Engineer: The target is [Ribosomal protein bS18]-alanine N-acetyltransferase from Gammaproteobacteria. Which part of its surface does the binder cover?

Analyst: Two neighboring areas. One is a helix with the loops at its ends, including W31, K34, I35, D38, C39, V42 and Y44. The other is a strand surface with T64, E67, H69 and L71, bordered by E107, R130, L145 and the tyrosines Y133 and Y134. The binder's helix 1 lies over the first area and its helix 3 mostly over the second. Every structure and every ranking here is computed, and nothing has been measured.

Engineer: These are the starting sequences, with the 65-residue minibinder as the first parent.

Target: MKGSELCFRRMTLADIKWVMKVEREVYQFPWTDKIFNDCIRVGYHCWLALHQQHIVGHAVISVTAGESHMLNLSIAREHQRKGYGRQFIEFLIDEARERNAQTMLLEVRPSNAAAINCYNSAGFNEIGCRKDYYPAPEGREDALLFARQISQPADLHNS

Starting binder: MKFTREEAIRILRLISLDEIELGDVDDYSIDELIDAIREILDKYEDEIPPPLGFVARRILRRLEQ

Co-folded model of the target and the binder:
């Protein structure tokens, strides 16, 4: 059956209380509610993923002239390990592609093996590293920089 | 059309964290946007979520070209 398929809708200010519960659960160094509020207000693309009317995750991407950045992606703990992260990533790629992004970029902690495996399976490749990028309990942790070519530009299709 | 100026205004508003009084940023010249974004990154980097700092530095690079 098709019971694992997600739906997506835009995050609104009313959703931020739920978003913060997940954010604090999933991350050691979570974003604040103010940052999510500001992302919505400045026009970044903030999304919720839903399964059968229940919110299972949230994400924030920016899209600028040919590039997209996946700034935040979270799946609620009780909904993890069901392929939802992968489905959400594919939706976000489609959203960025529709807005003419040719590349999607993200940063990930080297210690986050599950996320790295998910991004690799979604076609992202490591392209760099930024030293001492993330806060950590005993100093700072590097960030791995990942990228994926999202598709051919639409102008290469002459039909 | 070029969205780089508009994106600079968006990121400047995000990284200011409302702790820094900005003038009417819609009236800023490109040089004023560059200076404001640099100042915030230099002074407040540890308070900015790292992905937003990364975006800001990429926008600076585009503006300076």
């Amino acid at each position: 059956m098709k019971g694992s398929e997600l739906c997506f809708r835009r995050m609104t200010l009313a959703d931020i209380k739920w978003v913060m519960k997940v954010e604090r659960e999933v991350y050691q160094f979570p974003w604040t509610d103010k940052i999510f509020n500001d992302c919505i207000r400045v026009g970044y693309h903030c999304w919720l993923a839903l399964h059968q009317q229940h919110i299972v995750g949230h994400a924030v991407i920016s899209v600028t002239a040919g590039e997209s950045h996946m700034l935040n992606l979270s799946i609620a703990r009780e909904h993890q390990r069901k392929g939802y992260g992968r489905q959400f990533i594919e939706f976000l790629i489609d959203e960025a592609r529709e807005r003419n992004a040719q590349t999607m970029l993200l940063e990930v902690r080297p210690s986050n093996a599950a996320a790295i495996n998910c991004y690799n399976s979604a076609g992202f490749n490591e392209i760099g590293c930024r030293k001492d990028y993330y806060p950590a309990p005993e100093g700072r942790e590097d960030a791995l920089l990942f990228a994926r070519q999202i598709s051919q530009p639409a102008d290469l299709h002459n039909s | 059309m070029k969205f780089t100026r508009e994106e600079a205004i968006r990121i400047l508003r995000l990284i200011s964290l409302d702790e820094i009084e900005l003038g009417d940023v819609d009236d800023y010249s490109i040089d004023e946007l560059i200076d404001a974004i640099r100042e915030i990154l230099d002074k407040y980097e540890d308070e900015i979520p790292p992905p937003l700092g990364f975006v800001a530095r990429r926008i600076l690079r585009r503006l300076e070209q």

Engineer: Trial 1 is L14Y+V55R+R57K. In the parent, binder L14 sits against target D38, C39, V42 and Y44, V55 lies on H69, and R57 is near the like-charged R130. Does the trio reduce how well the binder holds onto the target?

Analyst: Yes, the predicted hold is much reduced, so the parent stays. The model finds no reliable placement, leaving no new contacts to read. One likely factor is V55R, which puts a charge where a greasy side chain met H69.

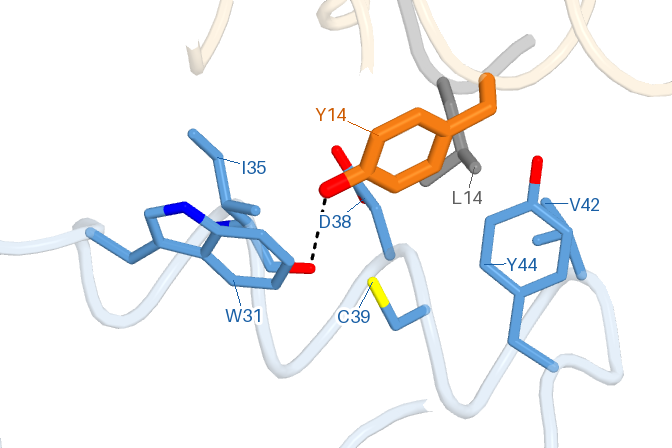
Close-up of L14Y, with the old side chain in gray, the new one in orange and target residues, including D38, C39, V42 and Y44, in blue. Here and below, any dashes link polar atoms that lie close in one sampled model; some don't hold up in repeat predictions, and the text doesn't count them.

Engineer: Trial 2 is D46T+R57A+R58N+R62Q. Binder D46 only grazes target R140 and R57 is still near R130, while R58 and R62 both form salt bridges with E67, and R58 also touches L105. Relative to the parent, is this variant a tighter or a looser binder?

Analyst: Looser, by prediction, and the parent is kept. Again the pose is unreliable. A plausible reason is that N58 and Q62 are neutral, so neither can form a salt bridge with the acidic E67.

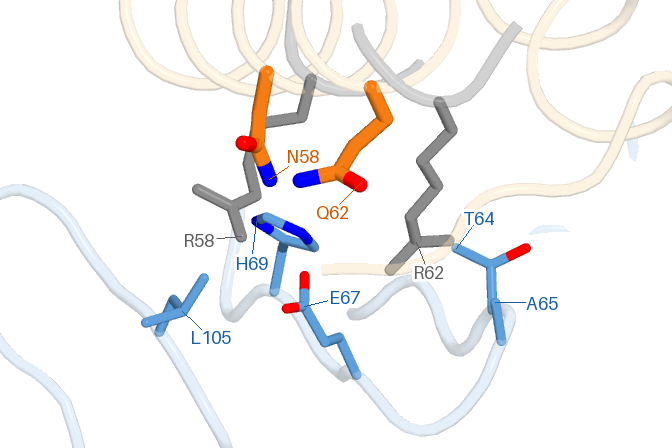
Close-up of R58N and R62Q, with target T64, A65, E67, H69 and L105.

Engineer: Trial 3 is L14V+E39D+P51E+R58Y. L14 and R58 have the contacts already described, P51 rests on target L71, and E39 has no steady contact. Explain how this changes binding.

Analyst: It is predicted to boost binding, and this variant becomes the parent. V14 keeps D38 and V42, E51 adds a hydrogen bond to W31 while still touching L71, and Y58 hydrogen-bonds to E67 and lies against H69. Elsewhere, R13 reaches V42, L52 reaches W31, and the backbone of F54 hydrogen-bonds to Y133. Y58 may help by pairing aromatic contact with a polar group for E67, but the four mutations can't be separated.

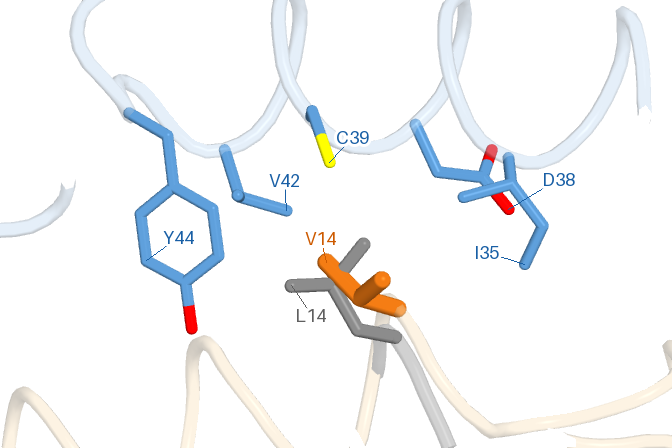
Close-up of L14V, with target I35, D38, C39, V42 and Y44.

Engineer: Trial 4 is P50L+L52A+R62D. Binder P50 touches target Y133 and Y134 and hydrogen-bonds to Y133 through its backbone. L52 fills in against W31, I35 and L71, and R62 pairs with E67. Does this weaken binding?

Analyst: Yes, by a large margin in the predictions, so the parent stands. No dependable pose emerges. L52A probably costs greasy surface against W31, I35 and L71, and R62D would set acid against acid at E67.

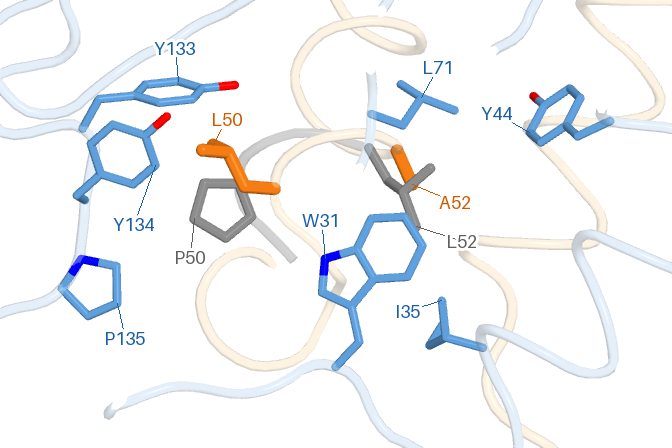
Close-up of P50L and L52A laid onto the parent's pose, with target W31, I35, L71, Y133 and Y134.

Engineer: Trial 5 is P50L+E51I+F54Y. P50 is as before, E51 hydrogen-bonds to target W31 and touches L71, and F54 lies against E107, Y133 and L145. Does it render the binder less effective?

Analyst: Yes, far less effective by prediction, and the parent is unchanged. The model can't place the variant with confidence. E51I removes the side chain that hydrogen-bonds to W31, which may contribute.

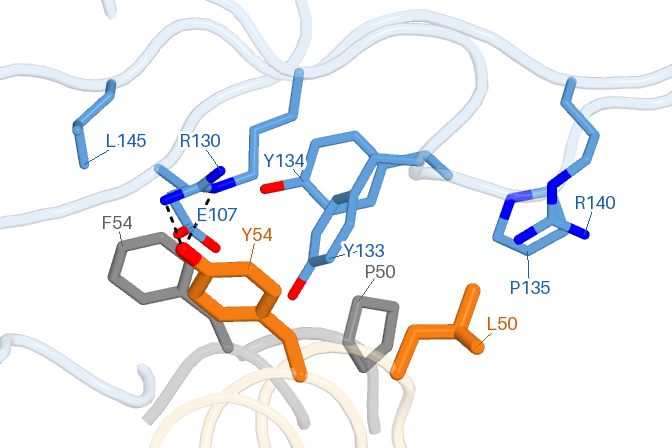
Close-up of F54Y and P50L, with target E107, Y133, Y134 and L145.

Engineer: Trial 6 is E7Q+I11Q+R57Y. Binder E7 touches target T64, while I11 and R57 make only slight contact with Y44 and Y133. Does this weaken the interaction?

Analyst: Yes, the modelled interaction is much weaker, and the parent remains. Here the contacts can be read: Q7 still meets T64, Q11 hydrogen-bonds to Y44, and Y57 lies against R130. However, R13 loses V42 and R62 loses its salt bridge with E67. That lost charge pair may matter, though it hardly accounts for so large a drop.

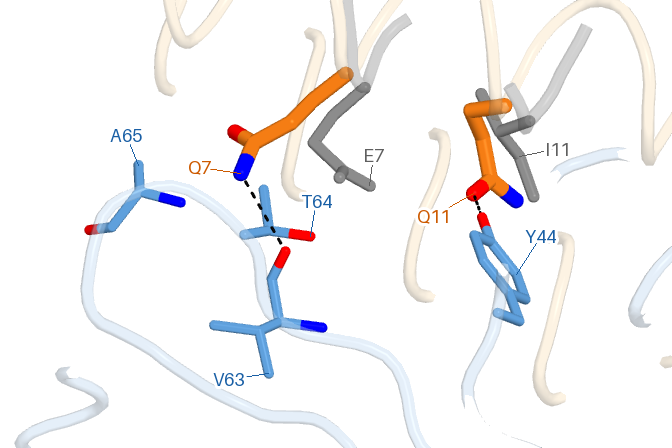
Close-up of E7Q and I11Q, with target Y44, V63, T64 and A65.

Engineer: Trial 7 is E7L+R10I+F54V. E7 and F54 are as before, and the side chain of binder R10 hydrogen-bonds to the backbone of target V42 while also touching Y44. Does it reduce the hold?

Analyst: Yes, the expected hold falls sharply, so the parent is retained. There is no trustworthy pose. I10 has no polar group to replace R10's hydrogen bond, a likely part of the loss.

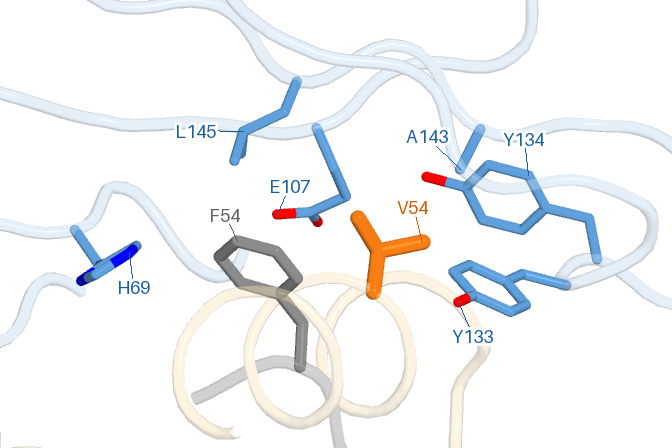
Close-up of F54V, with target H69, E107, Y133, Y134, A143 and L145.

Engineer: Trial 8 is F3T+D18Q+E51Y. Binder F3 covers target A65, D18 pairs with K34, and E51 serves W31 and L71. Tighter or looser than the parent?

Analyst: Much looser, by prediction, and the parent holds its place. The pose can't be relied on. T3 is more polar than phenylalanine, which may suit A65 poorly.

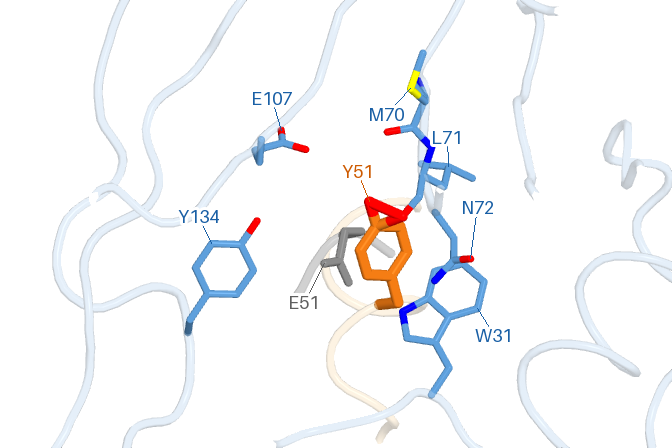
Close-up of E51Y, with target W31, M70, L71, N72, E107 and Y134.

Engineer: Trial 9 is E7D+V14Q+F54V+R62F. In the parent, E7 meets target T64, V14 meets D38 and V42, F54 meets E107, Y133 and L145, and R62 pairs with E67. What does this do to binding?

Analyst: It is predicted to erode binding badly, and the parent carries on. No contacts can be read with confidence. V14Q puts a polar side chain against V42, and R62F gives up the charge facing E67; either could hurt.

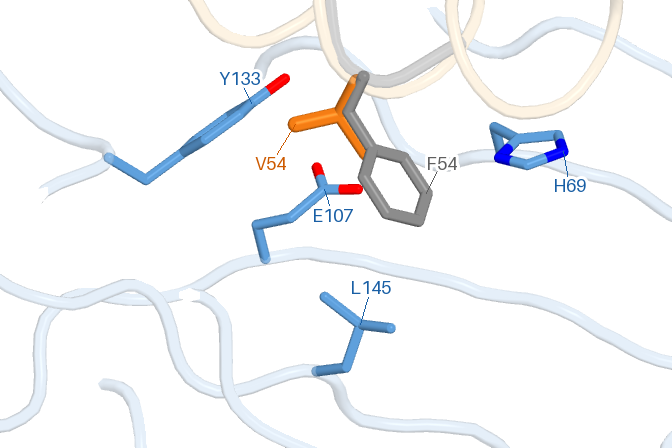
Close-up of F54V laid onto the parent's pose, with target H69, E107, Y133 and L145.

Engineer: Trial 10 is R13Q+E51D+F54W+V55I. Binder R13 lies along target V42, V55 touches H69 and L71, and E51 and F54 are as before. Does this weaken binding?

Analyst: Yes, strongly, according to the predictions, so the parent stays put. The placement is again unreliable. W54 is bulkier than phenylalanine and may not fit among E107, Y133 and L145.

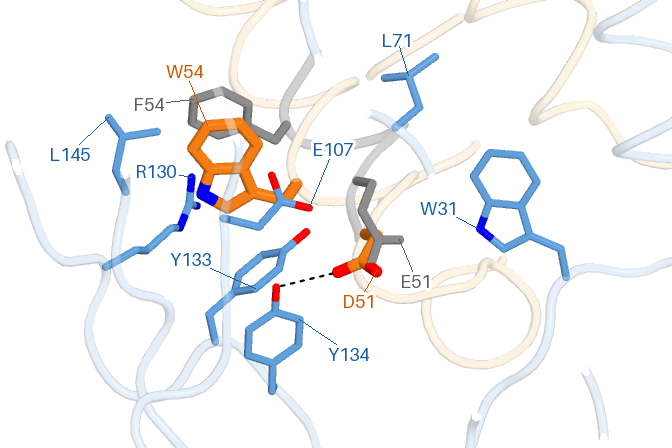
Close-up of F54W and E51D, with target W31, L71, E107, Y133 and L145.

Engineer: Trial 11 is E7D+V55L+R57Q. E7 touches target T64, V55 touches H69 and L71, and R57 just reaches Y133. Is the binder less effective?

Analyst: No, it is far more effective by prediction, and this variant becomes the parent. D7 adds a hydrogen bond to T64, L55 keeps H69 and L71, and Q57 hydrogen-bonds to R130. M1 also reaches A65, and V14 reaches Y44. Q57 plausibly helps by replacing a positive charge near R130 with a neutral polar group, but no single mutation can take the credit.

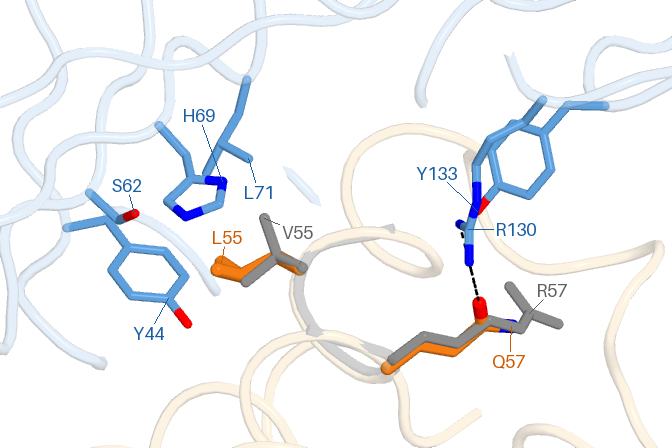
Close-up of V55L and R57Q, with target H69, L71, R130 and Y133.

Engineer: Trial 12 is F3V+D18G+L22D. F3 covers target T64 and A65, D18 has its salt bridge with K34, and L22 has no steady contact. Does this weaken the interaction?

Analyst: No, the interaction is predicted to tighten, and this variant is the new parent. V3 and G18 now make only marginal contact, and D22 makes none that lasts. Y58 and I59 gain T64, while D7 loses its hydrogen bond there and the backbone of S16 loses one to K34. The contacts don't clearly explain the gain.

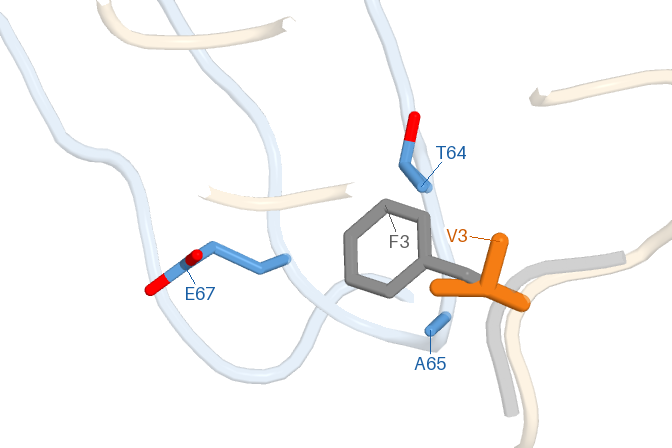
Close-up of F3V, with target T64, A65 and E67.

Engineer: Trial 13 is G18D+E51P+L55V+Y58R. G18 is just within reach of target K34, E51 bonds to W31 and touches L71, L55 covers H69 and L71, and Y58 engages T64, E67 and H69. Does it reduce the hold?

Analyst: Yes, the predicted hold is reduced, and the parent is kept. D18 doesn't regain its salt bridge, P51 keeps only L71, V55 keeps only H69, and R58 pairs with E67 but loses T64 and H69. The likely cost is lost greasy and aromatic contact, which the regained charge pair doesn't offset.

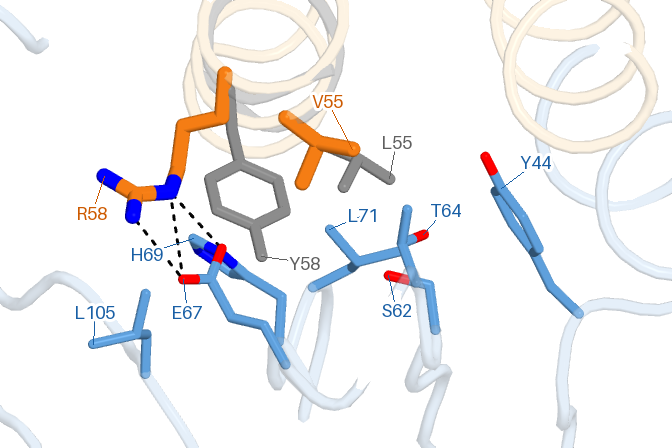
Close-up of Y58R and L55V, with target T64, E67, H69, L71 and L105.

Engineer: Trial 14 is R10W+I11Y+G53L. R10 hydrogen-bonds to the backbone of target V42, I11 uses its own backbone to bond to Y44, and G53 touches nothing steadily. Tighter or looser?

Analyst: Much looser, by prediction, so the parent remains. W10 keeps the bond to V42 and adds G43, and L53 only brushes Y133. Y11 loses the backbone bond to Y44, L52 loses I35, and I59 loses T64. These losses point the right way but seem small for such a large drop.

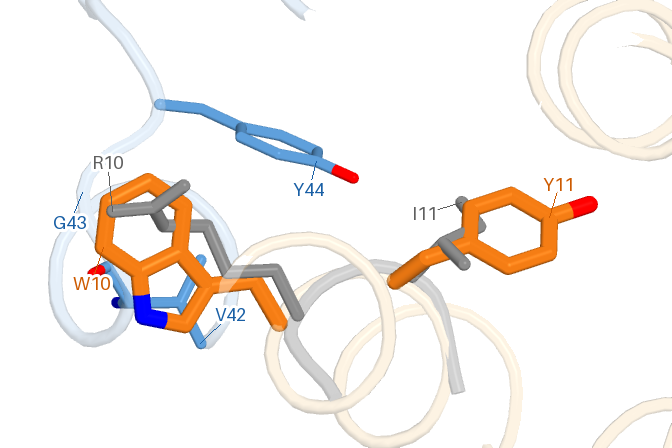
Close-up of R10W and I11Y, with target V42, G43 and Y44.

Engineer: Trial 15 is L55D+Q57M+Y58E. L55 covers target H69 and L71, Q57 has no steady contact, and Y58 engages T64, E67 and H69. What happens to binding?

Analyst: It is predicted to weaken, and the parent is unchanged. D55 hydrogen-bonds to S62 and H69, and M57 lies on Y133, yet E58 now faces E67 with the same charge. That repulsion is a reasonable suspect.

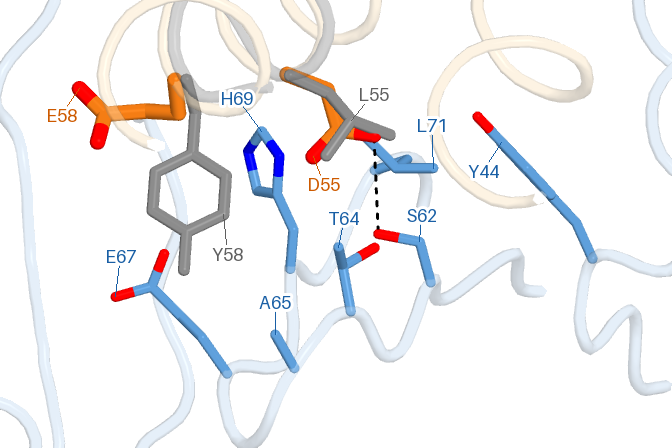
Close-up of L55D and Y58E, with target S62, E67, H69 and L71.

Engineer: Trial 16 is V3T+P50I+E51K. V3 lightly meets target T64 and A65, P50 serves Y133 and Y134, and E51 serves W31 and L71. Does this weaken binding?

Analyst: Yes, heavily, in the predictions, and the parent stands. The model gives no firm pose. I50 lacks proline's compact ring beside the two tyrosines, which may be part of it.

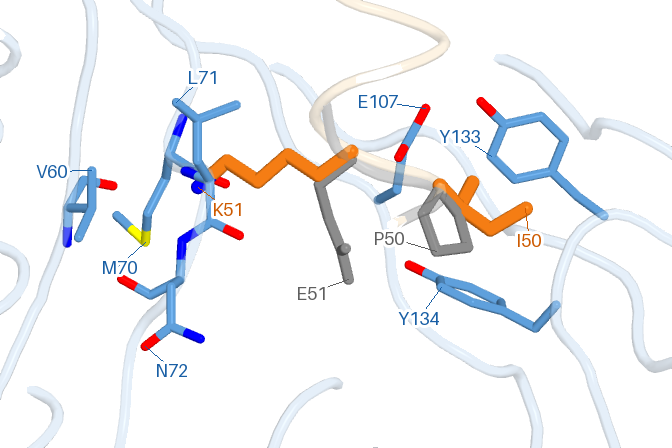
Close-up of P50I and E51K laid onto the parent's pose, with target L71, E107, Y133 and Y134.

Engineer: So which design is best overall?

Analyst: The variant from trial 12, predicted to bind far better than the starting design.

Final binder: MKVTREDAIRILRVISLGEIEDGDVDDYSIDELIDAIRDILDKYEDEIPPELGFLAQYILRRLEQ

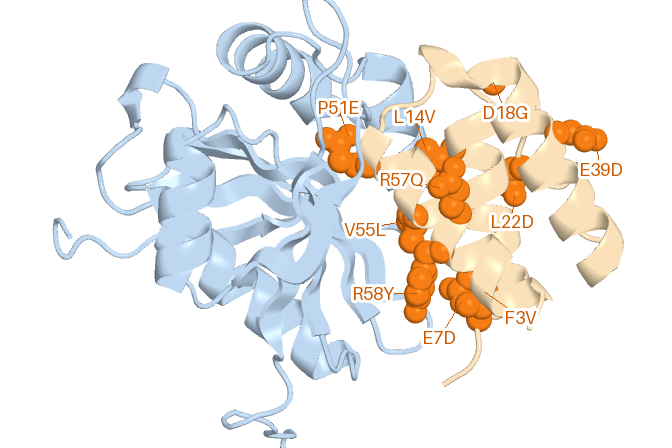
The whole final complex, with the target in pale blue, the binder in pale orange and the side chains that differ from the start as orange spheres.

Engineer: What does this target want from a binder?

Analyst: The predictions favor a compact greasy residue at binder position 14, against target V42 and Y44, with R10 beside it bonding to V42's backbone. On helix 3, they favor P50 at the tyrosines, L52 against W31, I35 and L71, and F54 among H69, E107, Y133 and L145. Every replacement tried at 10, 50, 52 or 54 sits in a losing set, though always with other mutations.

E51 suits W31, L55 suits H69 and L71, and Y58 suits E67 with its neighbors. At 57, neutral glutamine near R130 belongs to a winning set. What to avoid is acid facing E67, charge in place of the greasy residue at 55, and polar or bulky substitutes at 14. The salt bridge to K34 looks dispensable, since the best design lacks it. Because mutations came in groups, these are leanings, and single changes would be needed to test each one.